User: What is the target, and where does the minibinder sit on it? These are the starting sequences.

Target: MRLSCFQANQIEPQLLIDLTKIYNISLVQAQDLVEDANQALFVAMFNDRHIAACKIKKSGATAQLVDFTVRDLTRRRGVGKFLLSQLEQTLAAEGIRQVELTDPNQASIAAFAAAMGYTFDQHVWTKAL

Starting binder: DDEEIYEKLKKKVERIAEERGYTGLDESDLESIVEMIVDIQADSEEELYNIVDTISDEKIENYFEFYIENPQ

In silico complex, binder last:
């Protein structure tokens, strides 16, 4: 097992460097993601480097997935599927009952979302956990 | 020189392919593995020089396994 996925609880130096490659995000912005009880950051790690990430915004029993991103050279290699499956499992265990998937670059996310069991509801892809 | 350091890393990747029996991969596959290592492990050009000298055989092997198990 070379790929792992988990919720980041703090922003260590290596994670910040990797997040800059994924999101171009500042330390303050990254710290807000892990320190706010209504937010979370999930990451996929390979060979001690973070290669994918997803921001979470929680409201009641609903979690909104924001900026779900896999690095270019690792796309279509199952990283996205693994990350999404793992975060769904974690969120369900926390009592989340519905997930909303949003993405500004819509074409490729639509096929992925459908394959992962999401349905399009007006403006957003949703899935009941 | 970027080309020289790439060739040094490529030699390590080729050695691991031979030693560990990754026999179904052509030159293009090995180049893709080299590119993946550089992209993921190197934060800068300076770090690239360091990685070529310090990257473990086990870490290189992990890239082979990832590449093979998750074809494009």
């Amino acid at each position: 097992m070379r790929l792992s996925c988990f919720q980041a609880n703090q922003i260590e130096p290596q994670l910040l460097i990797d997040l800059t490659k994924i999101y171009n995000i500042s330390l303050v912005q990254a710290q807000d993601l892990v320190e706010d009880a209504n937010q979370a950051l999930f990451v996929a790690m390979f060979n001690d480097r973070h290669i994918a990430a997803c921001k979470i915004k929680k409201s009641g029993a609903t979690a909104q997935l924001v900026d779900f991103t896999v690095r270019d050279l690792t796309r279509r290699r199952g990283v996205g599927k693994f990350l999404l499956s793992q975060l769904e499992q974690t969120l369900a265990a926390e009592g989340i009952r519905q997930v909303e998937l949003t993405d500004p670059n819509q074409a490729s996310i639509a096929a992925f979302a459908a394959a992962m069991g999401y349905t399009f509801d007006q403006h957003v892809w949703t899935k009941a956990l | 020189d970027d080309e020289e350091i790439y060739e040094k890393l490529k030699k390590k990747v080729e050695r691991i392919a031979e030693e560990r029996g990754y026999t179904g991969l052509d030159e293009s596959d090995l180049e893709s593995i080299v590119e993946m290592i550089v992209d993921i492990q190197a934060d800068s050009e300076e770090e690239l020089y360091n990685i070529v000298d310090t990257i473990s055989d086990e870490k290189i092997e992990n890239y082979f396994e990832f590449y093979i198990e998750n074809p494009q």

Model: The target is PanM, the aspartate 1-decarboxylase autocleavage activator, from Motilimonas. Its site is rich in positive charge, with Lys21, Arg49 and a loop bearing Arg71, Arg75, Arg76 and Arg77, while Phe46, Ile51 and Leu73 offer nonpolar surface. All structures and binding changes here are computed predictions, not measurements. Each mutant is compared with the template, the best design so far.

User: What does the swap D39W do to the starting binder?

Model: D39W is predicted to be tolerated, with no gain, so the template stays. In the binder's second helix, Asp39 forms a salt bridge with target Arg71 and rests against Leu73. Tryptophan trades that bridge for packing on Arg71, which may compensate, although several binder links to target Lys21 disappear.

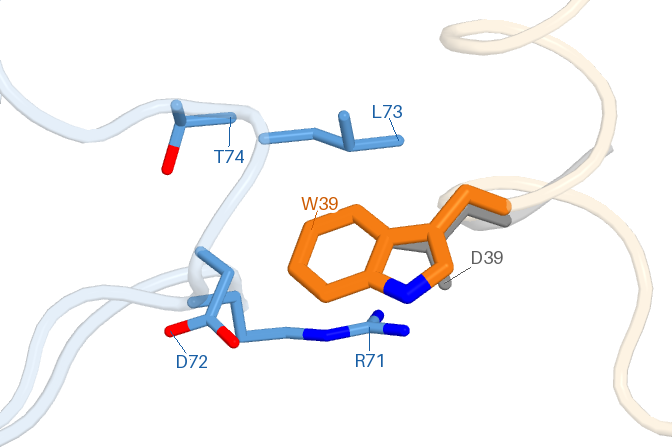
D39W beside target Arg71 and Leu73, with the old side chain gray, the new one orange and target residues blue. The close-ups each come from a single predicted structure, whose polar contacts are dashed; the discussion ignores those that don't recur across predictions.

User: What about E35I, K59I and F66K together?

Model: The modelled interaction gets weaker, and the swaps are dropped. In the template, Glu35 grazes target Leu73, Lys59 pairs with target Asp48, and Phe66 lies against target Phe46, Thr74, Arg77 and Val79. The mutant cannot be placed reliably, so its contacts are unknown and no single swap takes the blame.

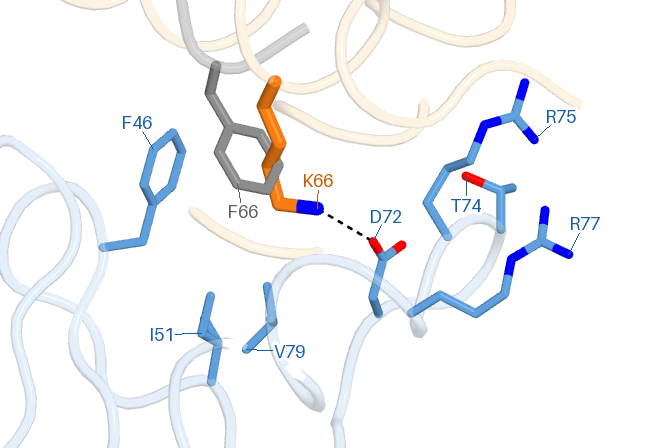
F66K with target Phe46, Thr74, Arg77 and Val79.

User: How does I40L fare?

Model: I40L is expected to leave affinity about the same and is not kept. Binder Ile40, in the second helix, touches target Arg49 and Ile51. Leucine, equally large but differently branched, shifts its packing to Ile51 and Arg71 while preserving the backbone hydrogen bond to Arg49.

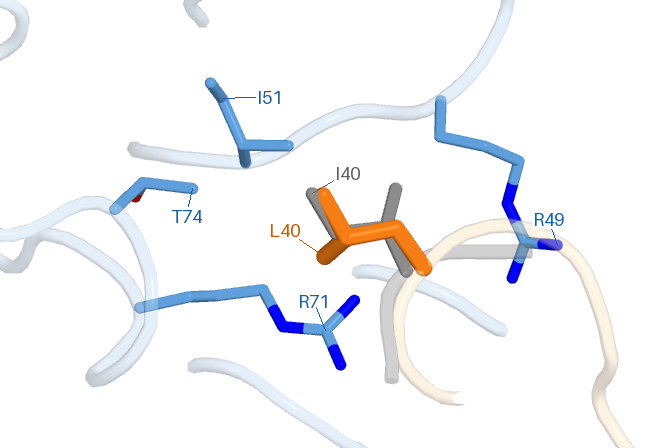
I40L among target Arg49, Ile51 and Arg71.

User: And F66L?

Model: F66L is predicted to be advantageous, and this mutant becomes the template. From the binder's fourth helix, leucine still reaches target Phe46 and Arg77 but gives up the ring's contacts with Thr74 and Val79. Binder Met36 gains contact with target Leu73, while the binder's tail loses links to Arg77. A smaller nonpolar group may fit more comfortably, though the contacts alone do not explain the gain.

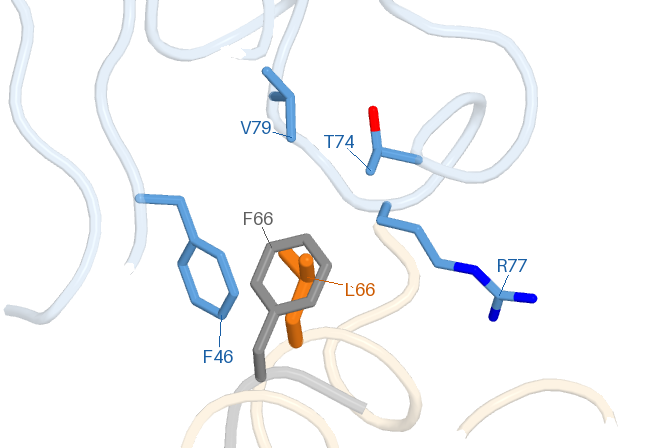
F66L next to target Phe46, Thr74, Arg77 and Val79.

User: What happens with M36F, Q41H and N62L?

Model: The trio is predicted to be severely damaging and is discarded. Beforehand, binder Met36 touches target Leu73, the backbone of binder Gln41 bonds to target Arg49, and binder Asn62 hydrogen-bonds to target Asn47. A leucine side chain cannot make that last bond, but with no dependable model of this complex, the cause stays open.

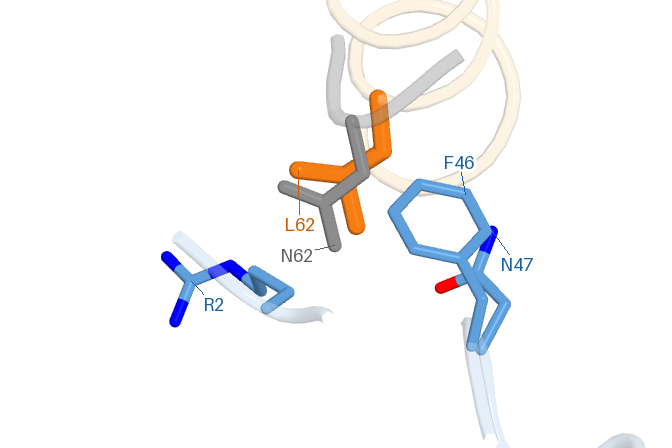
N62L with target Arg2, Phe46 and Asn47.

User: What about N62D alone?

Model: N62D is expected to reduce affinity, so asparagine stays in the fourth helix. Aspartate still sits against target Arg2, Phe46 and Asn47 but loses the hydrogen bond to Asn47. Binder Lys59 also loses its bonds to target Asn47 and Asp48. The position probably favors an amide, which can donate a hydrogen bond where a carboxylate cannot.

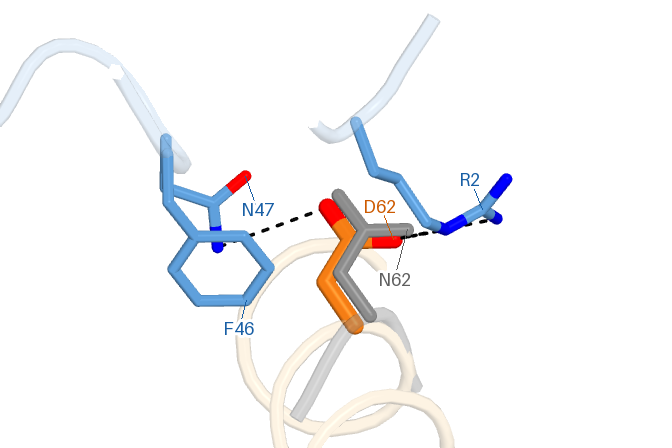
N62D beside target Arg2, Phe46 and Asn47.

User: How does D39W behave with Leu66 in the template?

Model: Here the modelled interaction gets weaker, and Asp39 is retained. Tryptophan keeps the backbone bond to target Arg71 and the contact with Leu73, but loses the salt bridge and the backbone bond to Lys21. This time it gains no packing on Arg71, which may account for the different outcome.

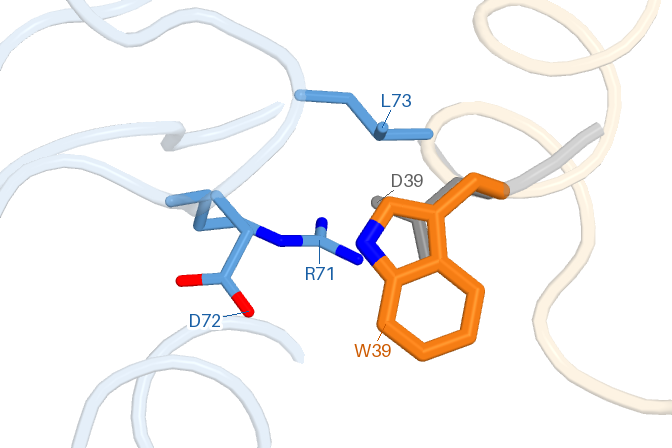
D39W near target Arg71, Asp72 and Leu73.

User: What does M36R do?

Model: M36R is predicted to be damaging and is set aside. Like methionine, arginine at this second-helix position leans on target Leu73, and it adds a hydrogen bond to that residue's backbone. However, the binder loses backbone bonds to target Lys21, and its Leu66 leaves target Arg77. Positive charge may be unwelcome beside the target's arginine-rich loop.

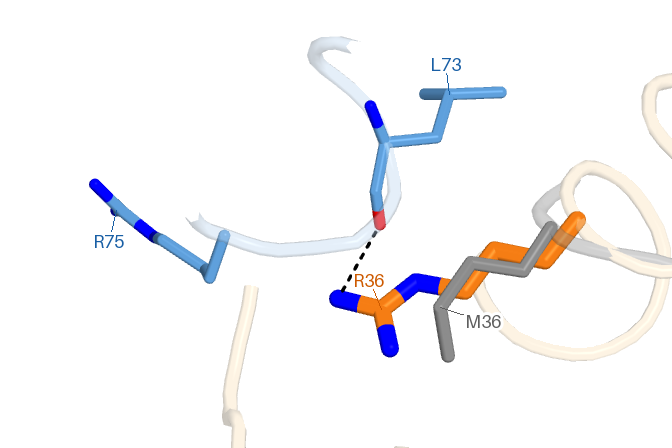
M36R with target Leu73 and Arg75.

User: What comes of combining E35F, I40A and E69Q?

Model: Together they are expected to reduce affinity sharply, and none is carried forward. In the template, Glu35 only skims target Leu73, and Glu69 skims target Arg77 and Gly78, whereas Ile40 nestles against target Arg49, Ile51 and Thr74. Alanine may be too small to fill that space, but the mutant's placement is uncertain and the three effects cannot be separated.

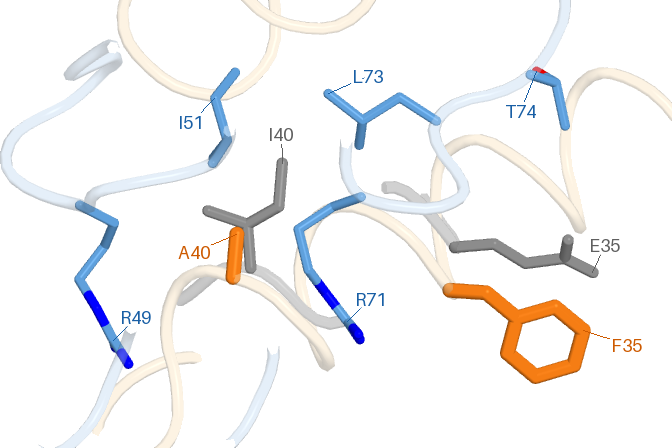
I40A and E35F with target Arg49, Ile51, Leu73 and Thr74.

User: And K59T?

Model: K59T is predicted to be tolerated, leaving the template unchanged. Binder Lys59, in the fourth helix, contacts target Asn47 and forms a salt bridge with Asp48, whereas the shorter threonine only brushes Asn47. The bridge seems dispensable, perhaps because binder Met36 and Asp43 pick up other contacts.

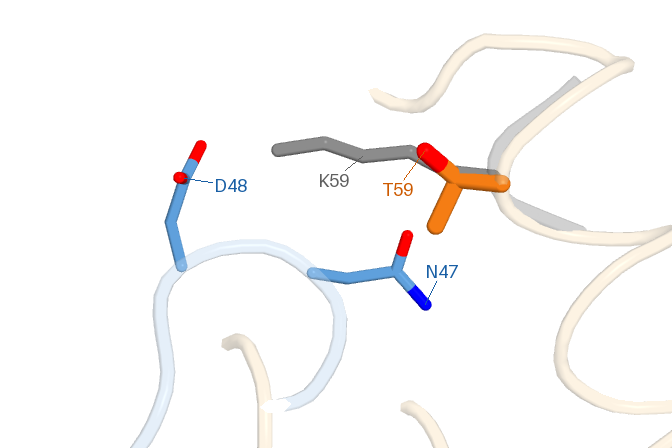
K59T beside target Asn47 and Asp48.

User: What is the effect of D43F?

Model: The modelled interaction stays about as strong, and the swap is not adopted. Asp43, in a binder loop, forms salt bridges with target Lys21 and Arg49 but lies close to the like charge of target Asp18. Phenylalanine instead rests on target Ile17, Asp18 and Lys21, while binder Glu47 takes over the pairing with Arg49. New packing and relief from repulsion plausibly balance the lost bridges.

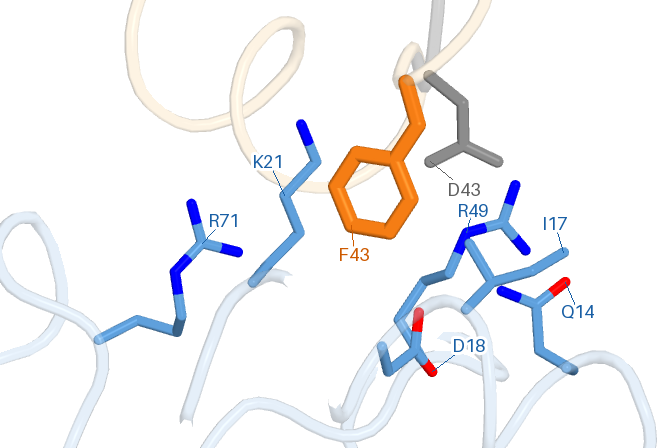
D43F among target Ile17, Asp18, Lys21 and Arg49.

User: How does I40L do in the current template?

Model: It is again predicted to be tolerated without benefit, so isoleucine stays. Leucine keeps the contacts with target Ile51 and Thr74 and the backbone bond to Arg49, while its side chain moves from Arg49 to Arg71. The two arrangements appear roughly equivalent.

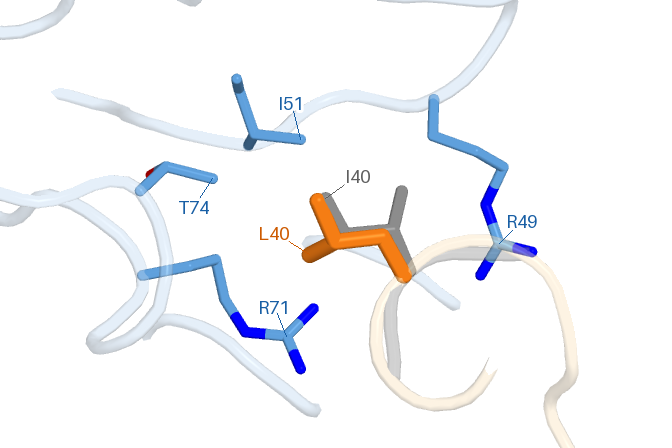
I40L with target Arg49, Ile51, Arg71 and Thr74.

User: What about D39Q?

Model: Little change in affinity is expected, and the template stands. Glutamine holds on to target Leu73 and the backbone bond to Arg71, but gives up the salt bridge and the bond to Lys21. Binder Glu35 now settles against Leu73 as well. A negative charge therefore seems optional at position 39.

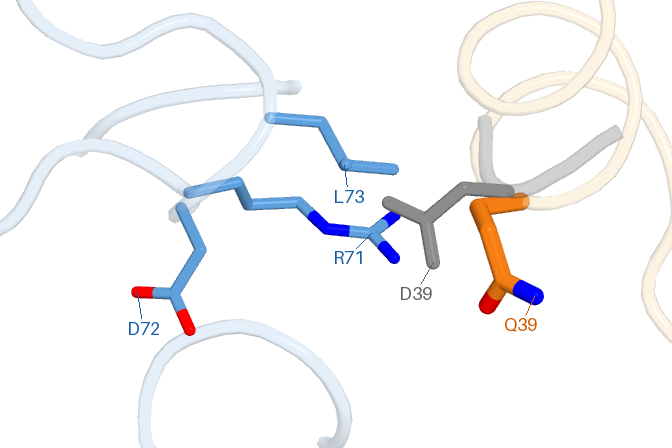
D39Q near target Arg71, Asp72 and Leu73.

User: And M36E?

Model: M36E is expected to enhance affinity, and this mutant is the new template. Glutamate exchanges methionine's contact with target Leu73 for a salt bridge with Arg76. Elsewhere, binder Asp43 gains contacts with target Gln14 and Ile17, while binder Leu66 and Tyr67 lose links to target Arg77. Attraction to the positive loop is a likely reason for the gain, consistent with the setback from arginine here.

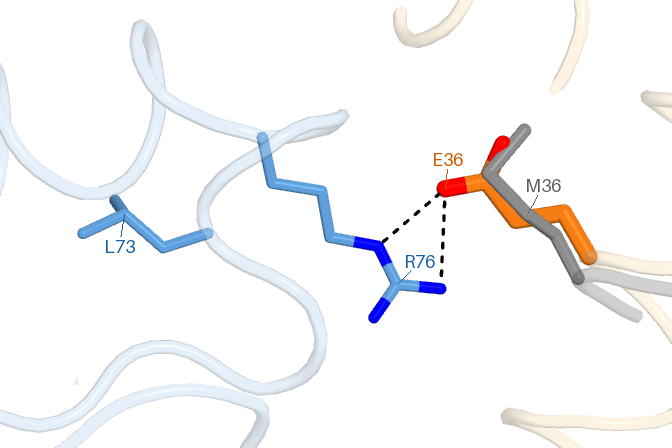
M36E beside target Leu73 and Arg76.

User: What does E36K do at that same position?

Model: The modelled interaction gets much weaker, so glutamate stays. Lysine lies against target Leu73 but cannot pair with Arg76. Reversing the charge probably turns attraction into repulsion, which would explain why both lysine and arginine fare poorly here.

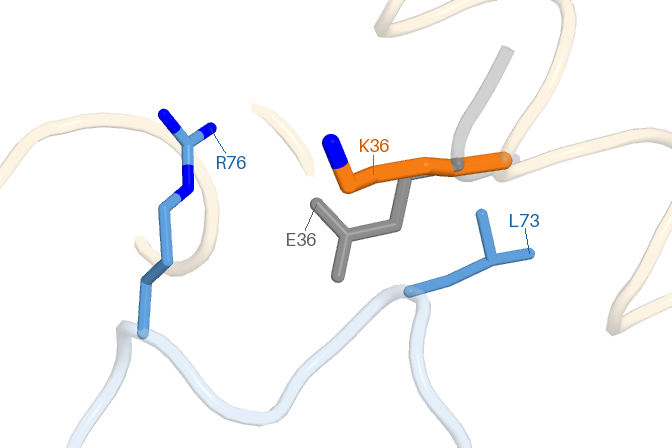
E36K with target Leu73 and Arg76.

User: How does I40V turn out?

Model: I40V is predicted to be advantageous and joins the template. Valine touches target Arg49 and Ile51 just as isoleucine does, and it restores a backbone bond to Arg49 that the preceding template lacks. Binder Glu36 reaches target Thr74 and binder Gln72 reaches target Arg77, although binder Asp39 loses its backbone bond to target Arg71. Valine keeps isoleucine's branching with one carbon fewer, which may let the helix seat more closely.

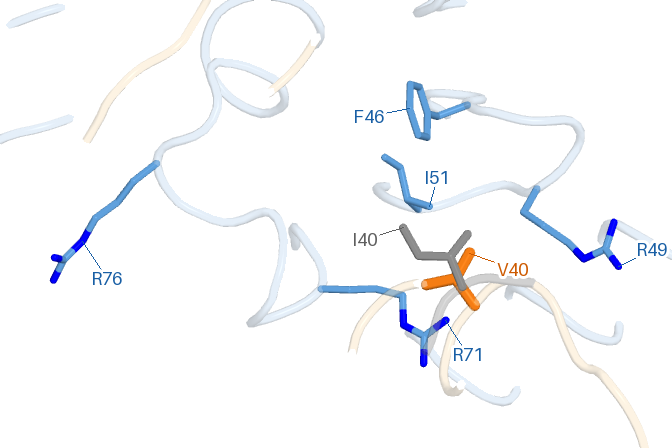
I40V among target Phe46, Arg49, Ile51 and Arg71.

User: What about Y67V?

Model: Y67V is expected to reduce affinity greatly and is not kept. Binder Tyr67, in the fourth helix, leans on target Arg77, whereas valine finds no lasting contact in this mutant. Binder Glu36 and Asp39 gain salt bridges with target Arg75 and Arg76, respectively, but these evidently do not compensate. Losing the hold on Arg77 may be the cost.

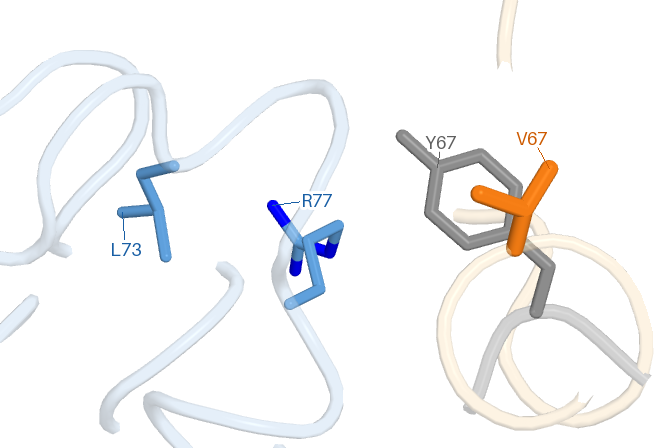
Y67V near target Leu73 and Arg77.

User: And E36M, F64L and Y67V in combination?

Model: The modelled interaction gets stronger, and all three swaps enter the template. Just before them, binder Glu36 touches target Leu73 and Thr74 without its earlier salt bridge, and methionine makes the same contacts with a nonpolar chain. Position 64, in the fourth helix, has no consistent target contact as phenylalanine or leucine. Val67 now reaches target Arg77, and binder Gln72 bonds to the backbone of target Arg75. Since Y67V alone is predicted to be so damaging, its effect seems to depend on its companions, perhaps through repacking of the binder, but neither can be credited separately.

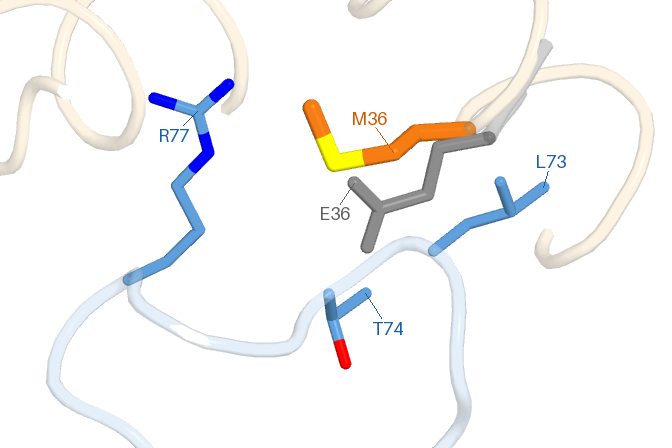
E36M with target Leu73, Thr74 and Arg77.

User: Which design ranks best overall?

Model: That last mutant does, with a modelled interaction far stronger than the starting binder's. It carries I40V, F64L, F66L and Y67V, with position 36 back at methionine.

Final binder: DDEEIYEKLKKKVERIAEERGYTGLDESDLESIVEMIVDVQADSEEELYNIVDTISDEKIENYLELVIENPQ

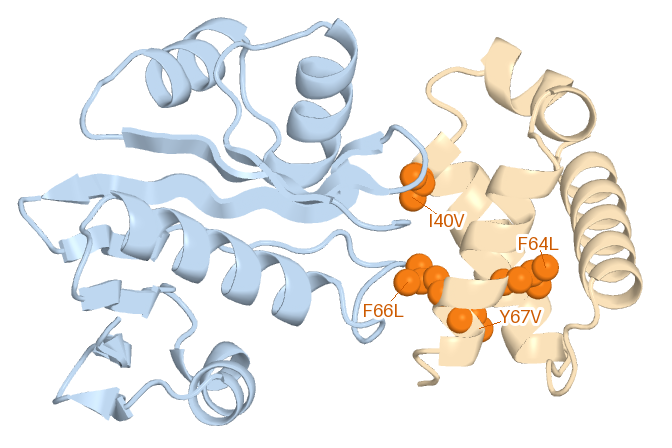
The whole final complex, with the target pale blue, the binder pale orange and side chains that differ from the start as orange spheres.

User: So what does this target want from a binder?

Model: The predictions favor an interface carried by the binder's second and fourth helices, with moderately sized nonpolar side chains: valine at 40 against target Arg49 and Ile51, and leucine at 66 against target Phe46 and Arg77. They also favor asparagine at 62, bonded to target Asn47, and a residue at 67 that stays in touch with Arg77. Position 36 suits methionine or glutamate, depending on the rest of the binder. Aspartates at 39 and 43 and lysine at 59 supply salt bridges, though each has a tolerated replacement.

The predictions argue against positive charge at 36, aspartate at 62, tryptophan at 39 alongside Leu66, and Y67V on its own. Alanine at 40, leucine at 62 and lysine at 66 are suspect too, but appear only alongside other swaps.